The target is the small ribosomal subunit protein bS6 from an unclassified member of the Ignavibacteriota; the sequence may cover just one domain.

Target sequence: MAERRRYETTLIINAALEDQEIDAVVSKVTKYIEDNGGEVENIKNAGRRRLAYPINKKYNGCYVHIQFLASSEFQTIYNKFLILEDTILRHLNLDLPDAMIEYRKQRDLEAGKVSTEKVEEKS

The site spans a sheet face (T10, I12, Y63, H65 and R90 to D95), a loop carrying A52, Y53 and P54, and a helix presenting M100, Y103, R104 and R107. The binder is a helical, 93-residue minibinder that meets it mainly through helices 1 and 3.

Starting design: MSEEEIVEKILEEFKKLMEKKVDEFLEQNEDVVDEEPEEYIIELGFDFMKDLINDYLYMSMKQAGGISPESVKEILKRGREILRELVRERLRQ

Modelled complex:
């Protein structure tokens, strides 16, 4: 079996899409990862942001981060798949150091303690 | 080590990480590299990697056992300049 590594895909998705359409784009990507032997571990929708420079005359993008396990061999076909998705303005796939993944987990646990105390106030 | 030595060590290790990440970024965005101005490509790199950069630098500062607010500002500023210079070096080759 090929050794799997941890990766993070950052997607910049056309922000003119409705939230349901953005969710469908993300689901298509995660399904492609899983159909090709990957394992999605985390999805973070960082929200709509103004772009520092326009992409294809778009001034806003929706940033989504997907963390997953996959073989390095998957990255080539995955990049080609992402290029063909018109709703994805840009993408970046990077492998992540294990120490940084652990740091993020600990940070999120500490933020979860604070968020849990305030969740009912925000809903 | 002195706080100044800690700052330099953090930035040296960060630069080593980012050399590979910048190469991967440029490889995956060859269409942009061929078509757009250098400043556009630098800002696209920031847009993609700001969370990676911040998380790595804050992780490094936490592992060092607490850094003065002045050094935190210096590290974040110089970390962003490292990304800018790494991209420029590769585009000008």
């Amino acid at each position: 079996m090929a050794e799997r590594r941890r990766y993070e895909t950052t997607l910049i998705i056309n922000a003119a899409l409705e939230d349901q359409e953005i969710d469908a784009v993300v689901s298509k990507v995660t399904k492609y990862i899983e159909d090709n032997g990957g394992e999605v571990e985390n999805i973070k929708n960082a929200g709509r942001r103004r772009l520092a420079y326009p992409i294809n005359k778009k001034y806003n993008g929706c940033y989504v981060h997907i963390q997953f396990l996959a073989s390095s061999e998957f990255q080539t076909i995955y990049n080609k798949f992402l290029i063909l998705e018109d709703t994805i303005l840009r993408h970046l796939n990077l492998d992540l150091p294990d120490a940084m993944i652990e740091y993020r987990k600990q940070r999120d646990l500490e933020a979860g303690k604070v968020s849990t105390e305030k969740v009912e106030e925000k809903s | 080590m002195s706080e100044e030595e800690i700052v330099e060590k953090i930035l040296e290790e960060f630069k080593k990480l980012m050399e590979k990440k910048v190469d991967e970024f440029l490889e995956q965005n060859e269409d942009v590299v061929d078509e757009e101005p250098e400043e556009y490509i630098i800002e696209l790199g920031f847009d993609f990697m700001k969370d990676l950069i911040n998380d790595y630098l804050y992780m490094s500062m936490k592992q060092a056992g607490g850094i003065s607010p002045e050094s935190v500002k210096e590290i974040l500023k110089r970390g962003r300049e490292i990304l800018r210079e790494l991209v420029r070096e590769r585009l000008r080759q």

All structures and effects on binding here are computed, reflecting a model's judgment of the interface rather than any measurement.

## Candidate 1

F48->I, in binder helix 3, is predicted to strengthen binding. Isoleucine packs against the same target residues as phenylalanine: T10, I12, R90, H91 and L92. The smaller side chain may let the helix settle differently, since binder L44 now reaches target R90, and binder D51 gains a salt bridge to target R49 and a hydrogen bond to H65. Binder Q28 and L52 lose some packing. This becomes the best design so far.

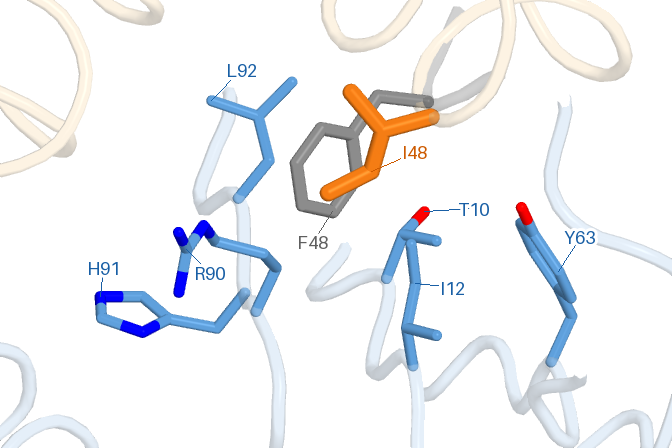
F48->I beside target T10, I12, R90 and L92, with the old side chain gray, the new one orange and target residues blue. Each close-up shows one of several predicted models, with close polar atoms joined by dashes; the description keeps to bonds found in a majority of the models.

## Candidate 2

Q28->S, D55->L and M59->L together bring a large predicted loss, and the model cannot place the binder reliably. Previously, Q28 hydrogen-bonded to the backbone of target N93, D55 paired with target R104 and R107, and M59 lay against target A99, M100 and Y103. Leucine cannot form salt bridges, a plausible but unisolated cause.

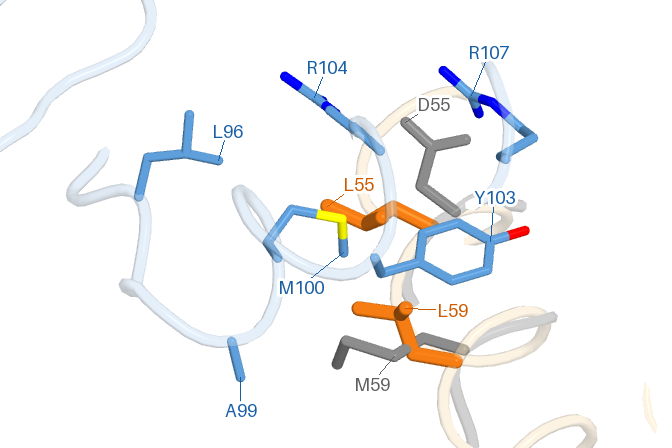
D55->L and M59->L overlaid on the earlier pose, near target M100, Y103, R104 and R107.

## Candidate 3

With F25->M, I48->N and K62->A, the binder is far less likely to bind, by the model, and its position is uncertain. F25 had packed against target L92, and K62 had reached target Y103 and E110. Polar asparagine probably suits the largely nonpolar patch under I48 poorly, though the other substitutions may contribute.

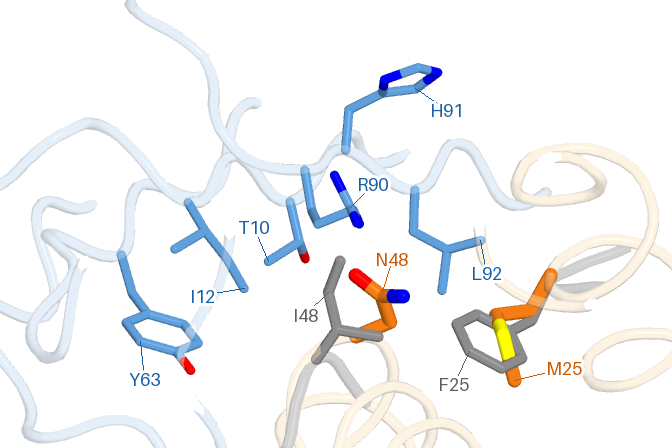
I48->N and F25->M overlaid on the earlier pose, near target T10, I12 and L92.

## Candidate 4

Predicted affinity is lower with K21->L, E39->D, E43->R and Y56->F. Binder L21 keeps target L94 but loses the hydrogen bond to the D95 backbone. Binder F56 keeps target M100 but leaves P97, and binder K62 loses its contacts. New contacts, including binder D39 to target Y53 and binder R43 to target A52, apparently do not compensate.

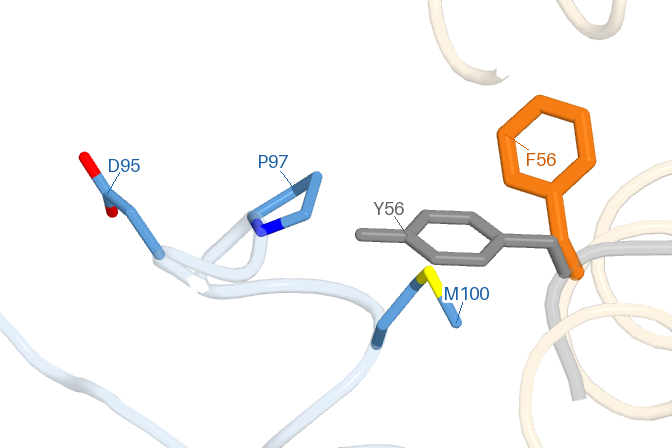
Y56->F near target D95, P97 and M100.

## Candidate 5

K50->R leaves predicted binding about the same. Arginine adds packing against target R49 but still sets one positive charge beside another. Contacts elsewhere shift in both directions, and the substitution is not kept.

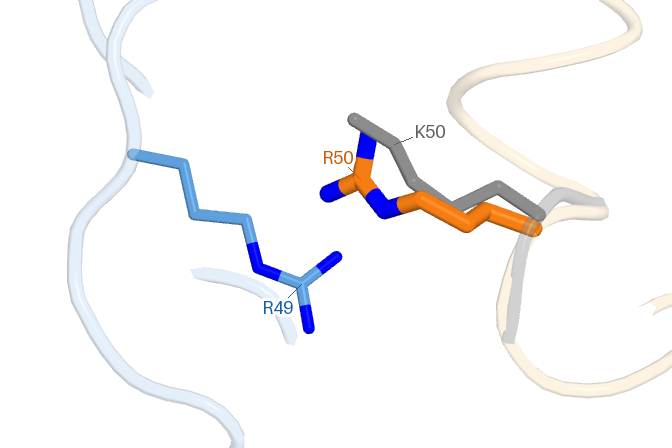
K50->R beside target R49.

## Candidate 6

The modelled interface deteriorates sharply with F25->I, Q28->R, V32->Q and M59->N, leaving no trustworthy pose. The original residues touched target L92, N93, R90 and the helix around M100, respectively. Both the sheet and helix contacts are altered at once, so no single cause stands out.

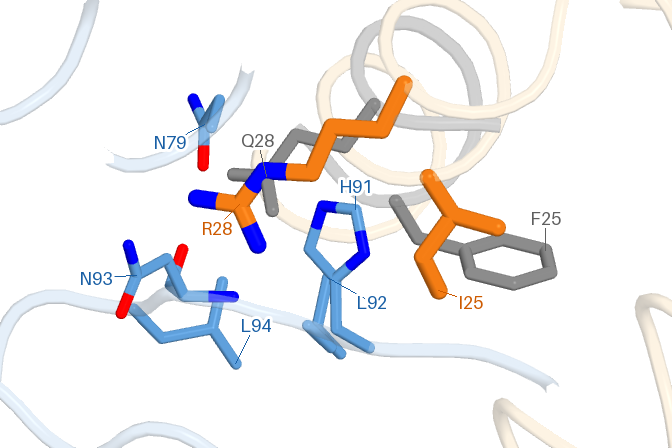
Q28->R and F25->I overlaid on the earlier pose, near target H91, L92 and N93.

## Candidate 7

M49->I, in binder helix 3, is predicted to weaken binding greatly. Both residues pack against target L92, and binder Q28 even regains that contact, so the contacts do not explain the result. Branching next to the backbone may fit this position poorly. Candidate 1 remains the best design so far.

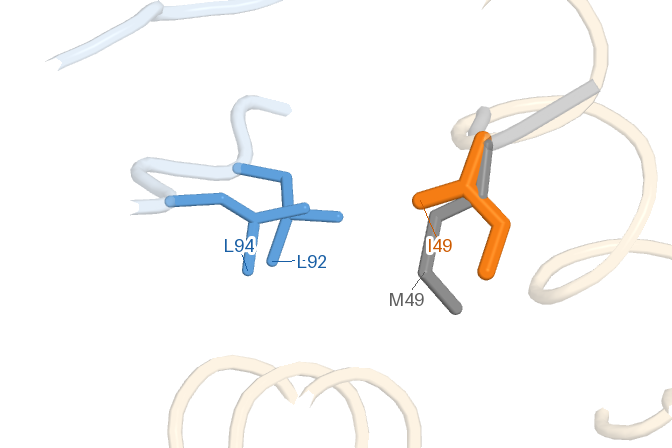
M49->I near target L92 and L94.

## Candidate 8

E24->D, N29->H and L52->F give a predicted gain. Binder L52 only grazed the target, whereas F52 rests against L94, L96, P97 and M100, a nonpolar surface suited to a ring. Binder H29 turns a marginal contact into a hydrogen bond to the target H91 backbone and packing on L92. Binder D24 leaves target L94 and sits near the like-charged D95. The added contacts probably outweigh this, and all three substitutions carry forward in the new best design so far.

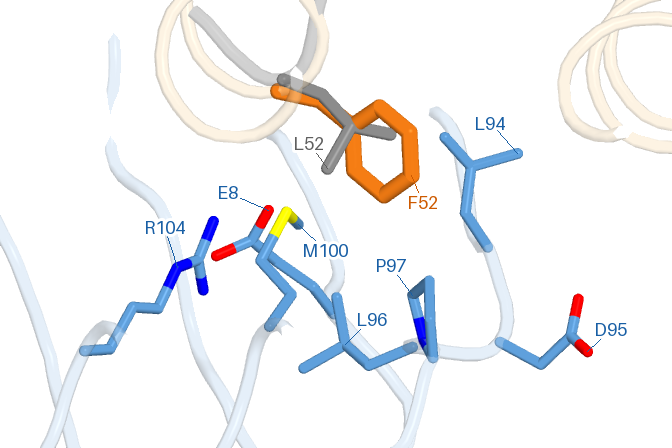
L52->F among target L94, L96, P97 and M100.

## Candidate 9

Y40->F, E43->L, L44->A and F52->I make predicted affinity much lower. Without its hydroxyl, binder F40 cannot hydrogen-bond to the target P54 backbone. Binder L43 hardly reaches target Y53, A44 loses target R90, and I52 retains only target L94. The accumulated loss of contact is a likely explanation.

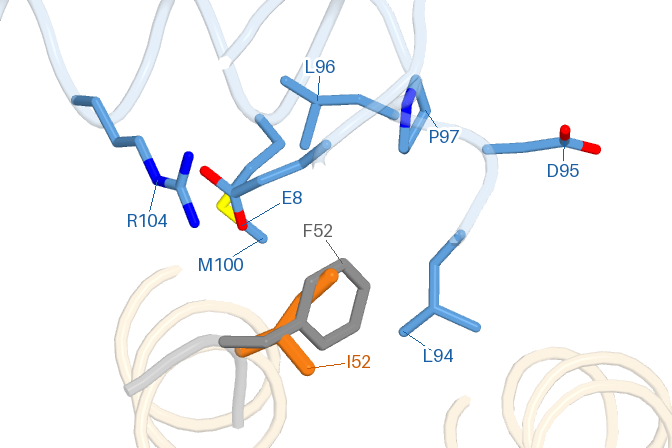
F52->I near target L94, L96, P97 and M100.

## Candidate 10

The binder is less likely to bind, by the model, with Q28->M, Y40->F and K62->M. Binder M28 packs against target L92 and N93 but drops the backbone hydrogen bond, as F40 does at target P54. Binder M62 trades a salt bridge with target E110 for packing on Y103. Nonpolar contact seems not to repay these combined polar losses, even with a new salt bridge from binder D31 to target R90.

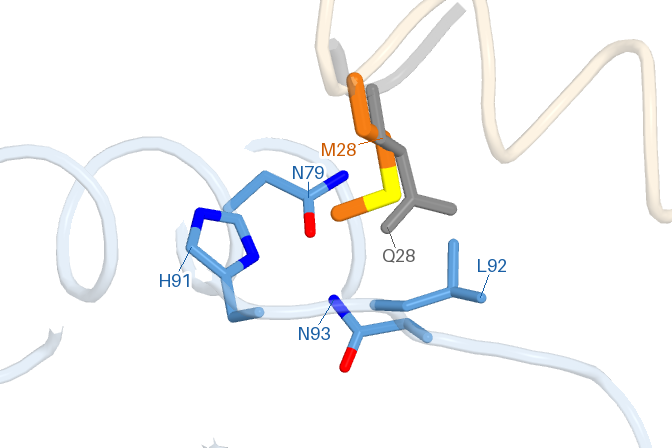
Q28->M beside target H91, L92 and N93.

## Candidate 11

D24->Q, M49->L, F52->L and D55->E produce no clear change in predicted binding. Binder Q24 replaces a like-charge pairing with a hydrogen bond to target D95 and packs on L94, while binder E55 preserves the salt bridges to target R104 and R107. Binder L49 loses target L94, and binder L52 makes only glancing contact. Gains and losses may cancel, and nothing is kept.

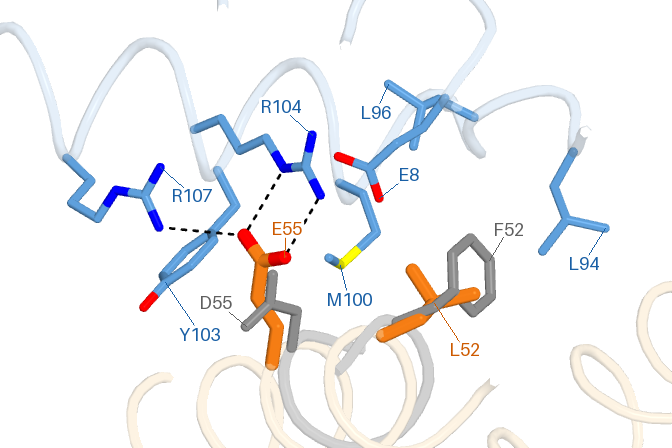
D55->E and F52->L near target L94, M100, R104 and R107.

## Candidate 12

F25->W, I48->V and D55->S are predicted to weaken binding substantially. Binder W25 still meets target L92, but the shorter V48 retains only target I12 and L92. Binder S55 loses the salt bridges to target R104 and R107. Thinner packing and lost charge pairing could each contribute.

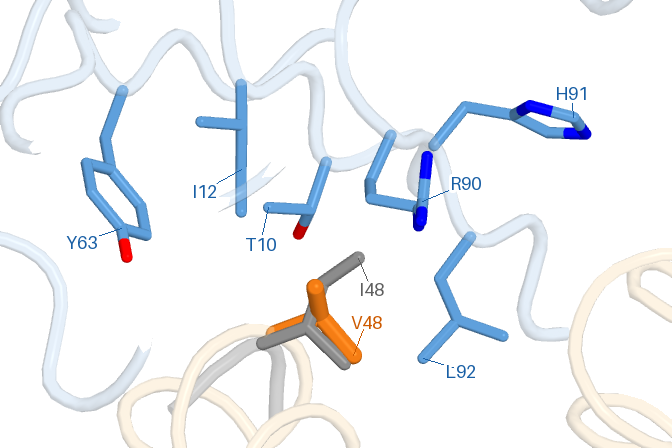
I48->V near target T10, I12, R90, H91 and L92.

## Candidate 13

P37->S leaves predicted affinity essentially unchanged. Neither residue at this binder loop position makes lasting contact with the target, which fits the result. The substitution is not kept.

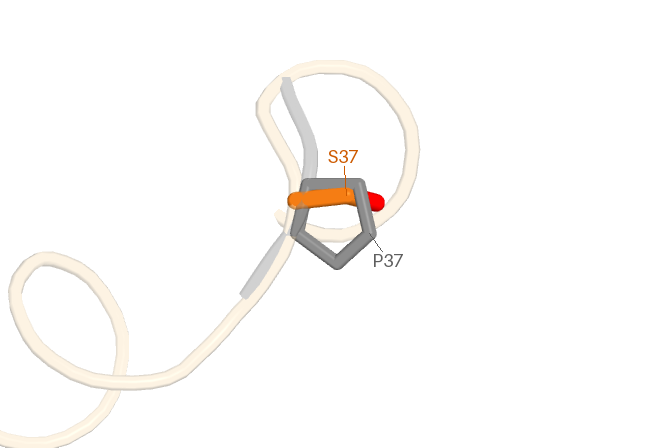
P37->S, with no target residue close enough to draw.

## Candidate 14

With D24->Q, Y40->T, D47->S and R92->N, the modelled interface holds about level. Binder Q24 again engages target L94 and D95, while T40 gives up target Y53 and P54. Binder position 47 switches its hydrogen bond from the target A52 backbone to Y63, and binder position 92 stays clear of the target. Y40 thus appears dispensable in this combination. Candidate 8 remains the best design so far.

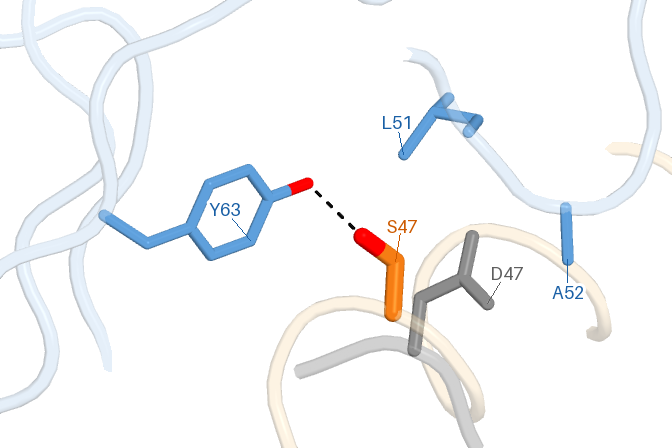
D47->S near target L51, A52 and Y63.

## Candidate 15

The modelled interface improves with K21->N, E36->K, K50->R and K62->H. Binder N21 keeps target L94 but loses the hydrogen bond and salt bridge to D95. Binder K36 makes no steady contact, R50 approaches the like-charged target R49, and H62 exchanges target E110 for packing on Y103. Binder D31 gains a salt bridge to target R90, while F52 loses target L96. These mixed changes do not clearly explain the gain. All four substitutions enter the new best design so far.

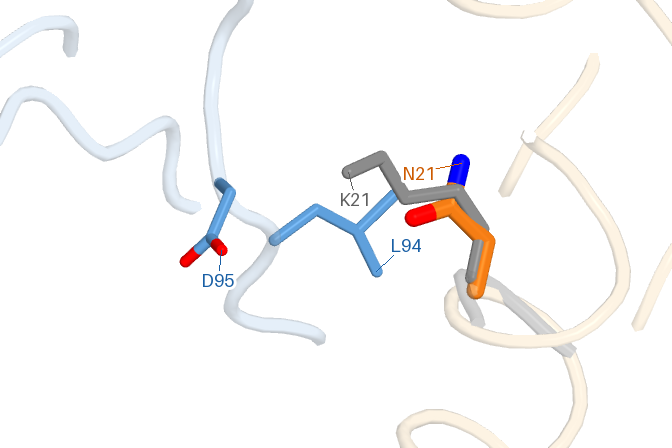
K21->N beside target L94 and D95.

## Candidate 16

F25->L, D55->N and Y56->R cause a large predicted loss, with no dependable placement of the binder. F25 had packed against target L92, and Y56 against target M100. Asparagine removes the charge that paired with target R104 and R107, and arginine adds a positive charge nearby, which may compound the problem.

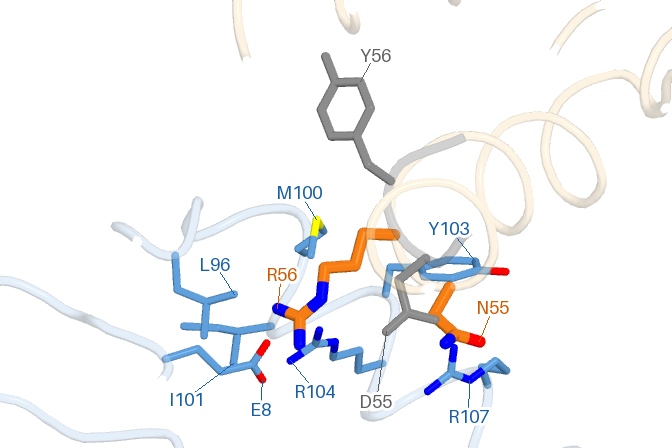
D55->N and Y56->R overlaid on the earlier pose, near target M100, R104 and R107.

## What this target wants

Candidate 15 is the best design overall, with a confidently modelled interface and much higher predicted affinity than the start. It carries K21->N, E24->D, N29->H, E36->K, F48->I, K50->R, L52->F and K62->H.

Final design: MSEEEIVEKILEEFKKLMEKNVDDFLEQHEDVVDEKPEEYIIELGFDIMRDFINDYLYMSMHQAGGISPESVKEILKRGREILRELVRERLRQ

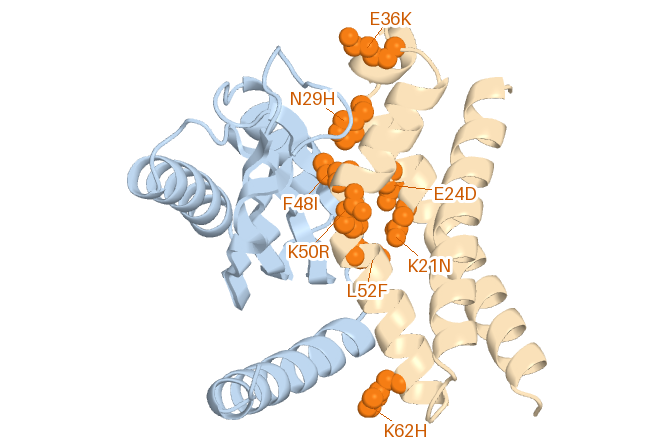
The final complex, with the target pale blue, the binder pale orange and side chains that differ from the start as orange spheres.

The predictions favor nonpolar packing across the target's sheet and adjoining helix. Isoleucine at binder position 48, over target T10, I12 and L92, is the one gain isolated by a single substitution. Methionine is favored at binder 49, where leucine is tolerated in combination. The best design also sets binder F25 against target L92, F52 against target L94, P97 and M100, and Y56 and M59 against target M100. Every candidate replacing F25 or M59 fares far worse, though always alongside other changes.

Around this core, the predictions favor an acidic residue at binder 55, facing target R104 and R107. The best design adds salt bridges from binder D51 and D31 to target R49 and R90, and hydrogen bonds from binder Q28 and H29 to the backbone of target N93 and H91. Binder positions 37, 40 and 50 appear more forgiving.

The clearest thing to avoid, by the model, is isoleucine at binder 49. On the weaker evidence of combined substitutions, the predictions also disfavor a smaller or polar residue in place of I48, replacing Q28, and removing the negative charge at 55.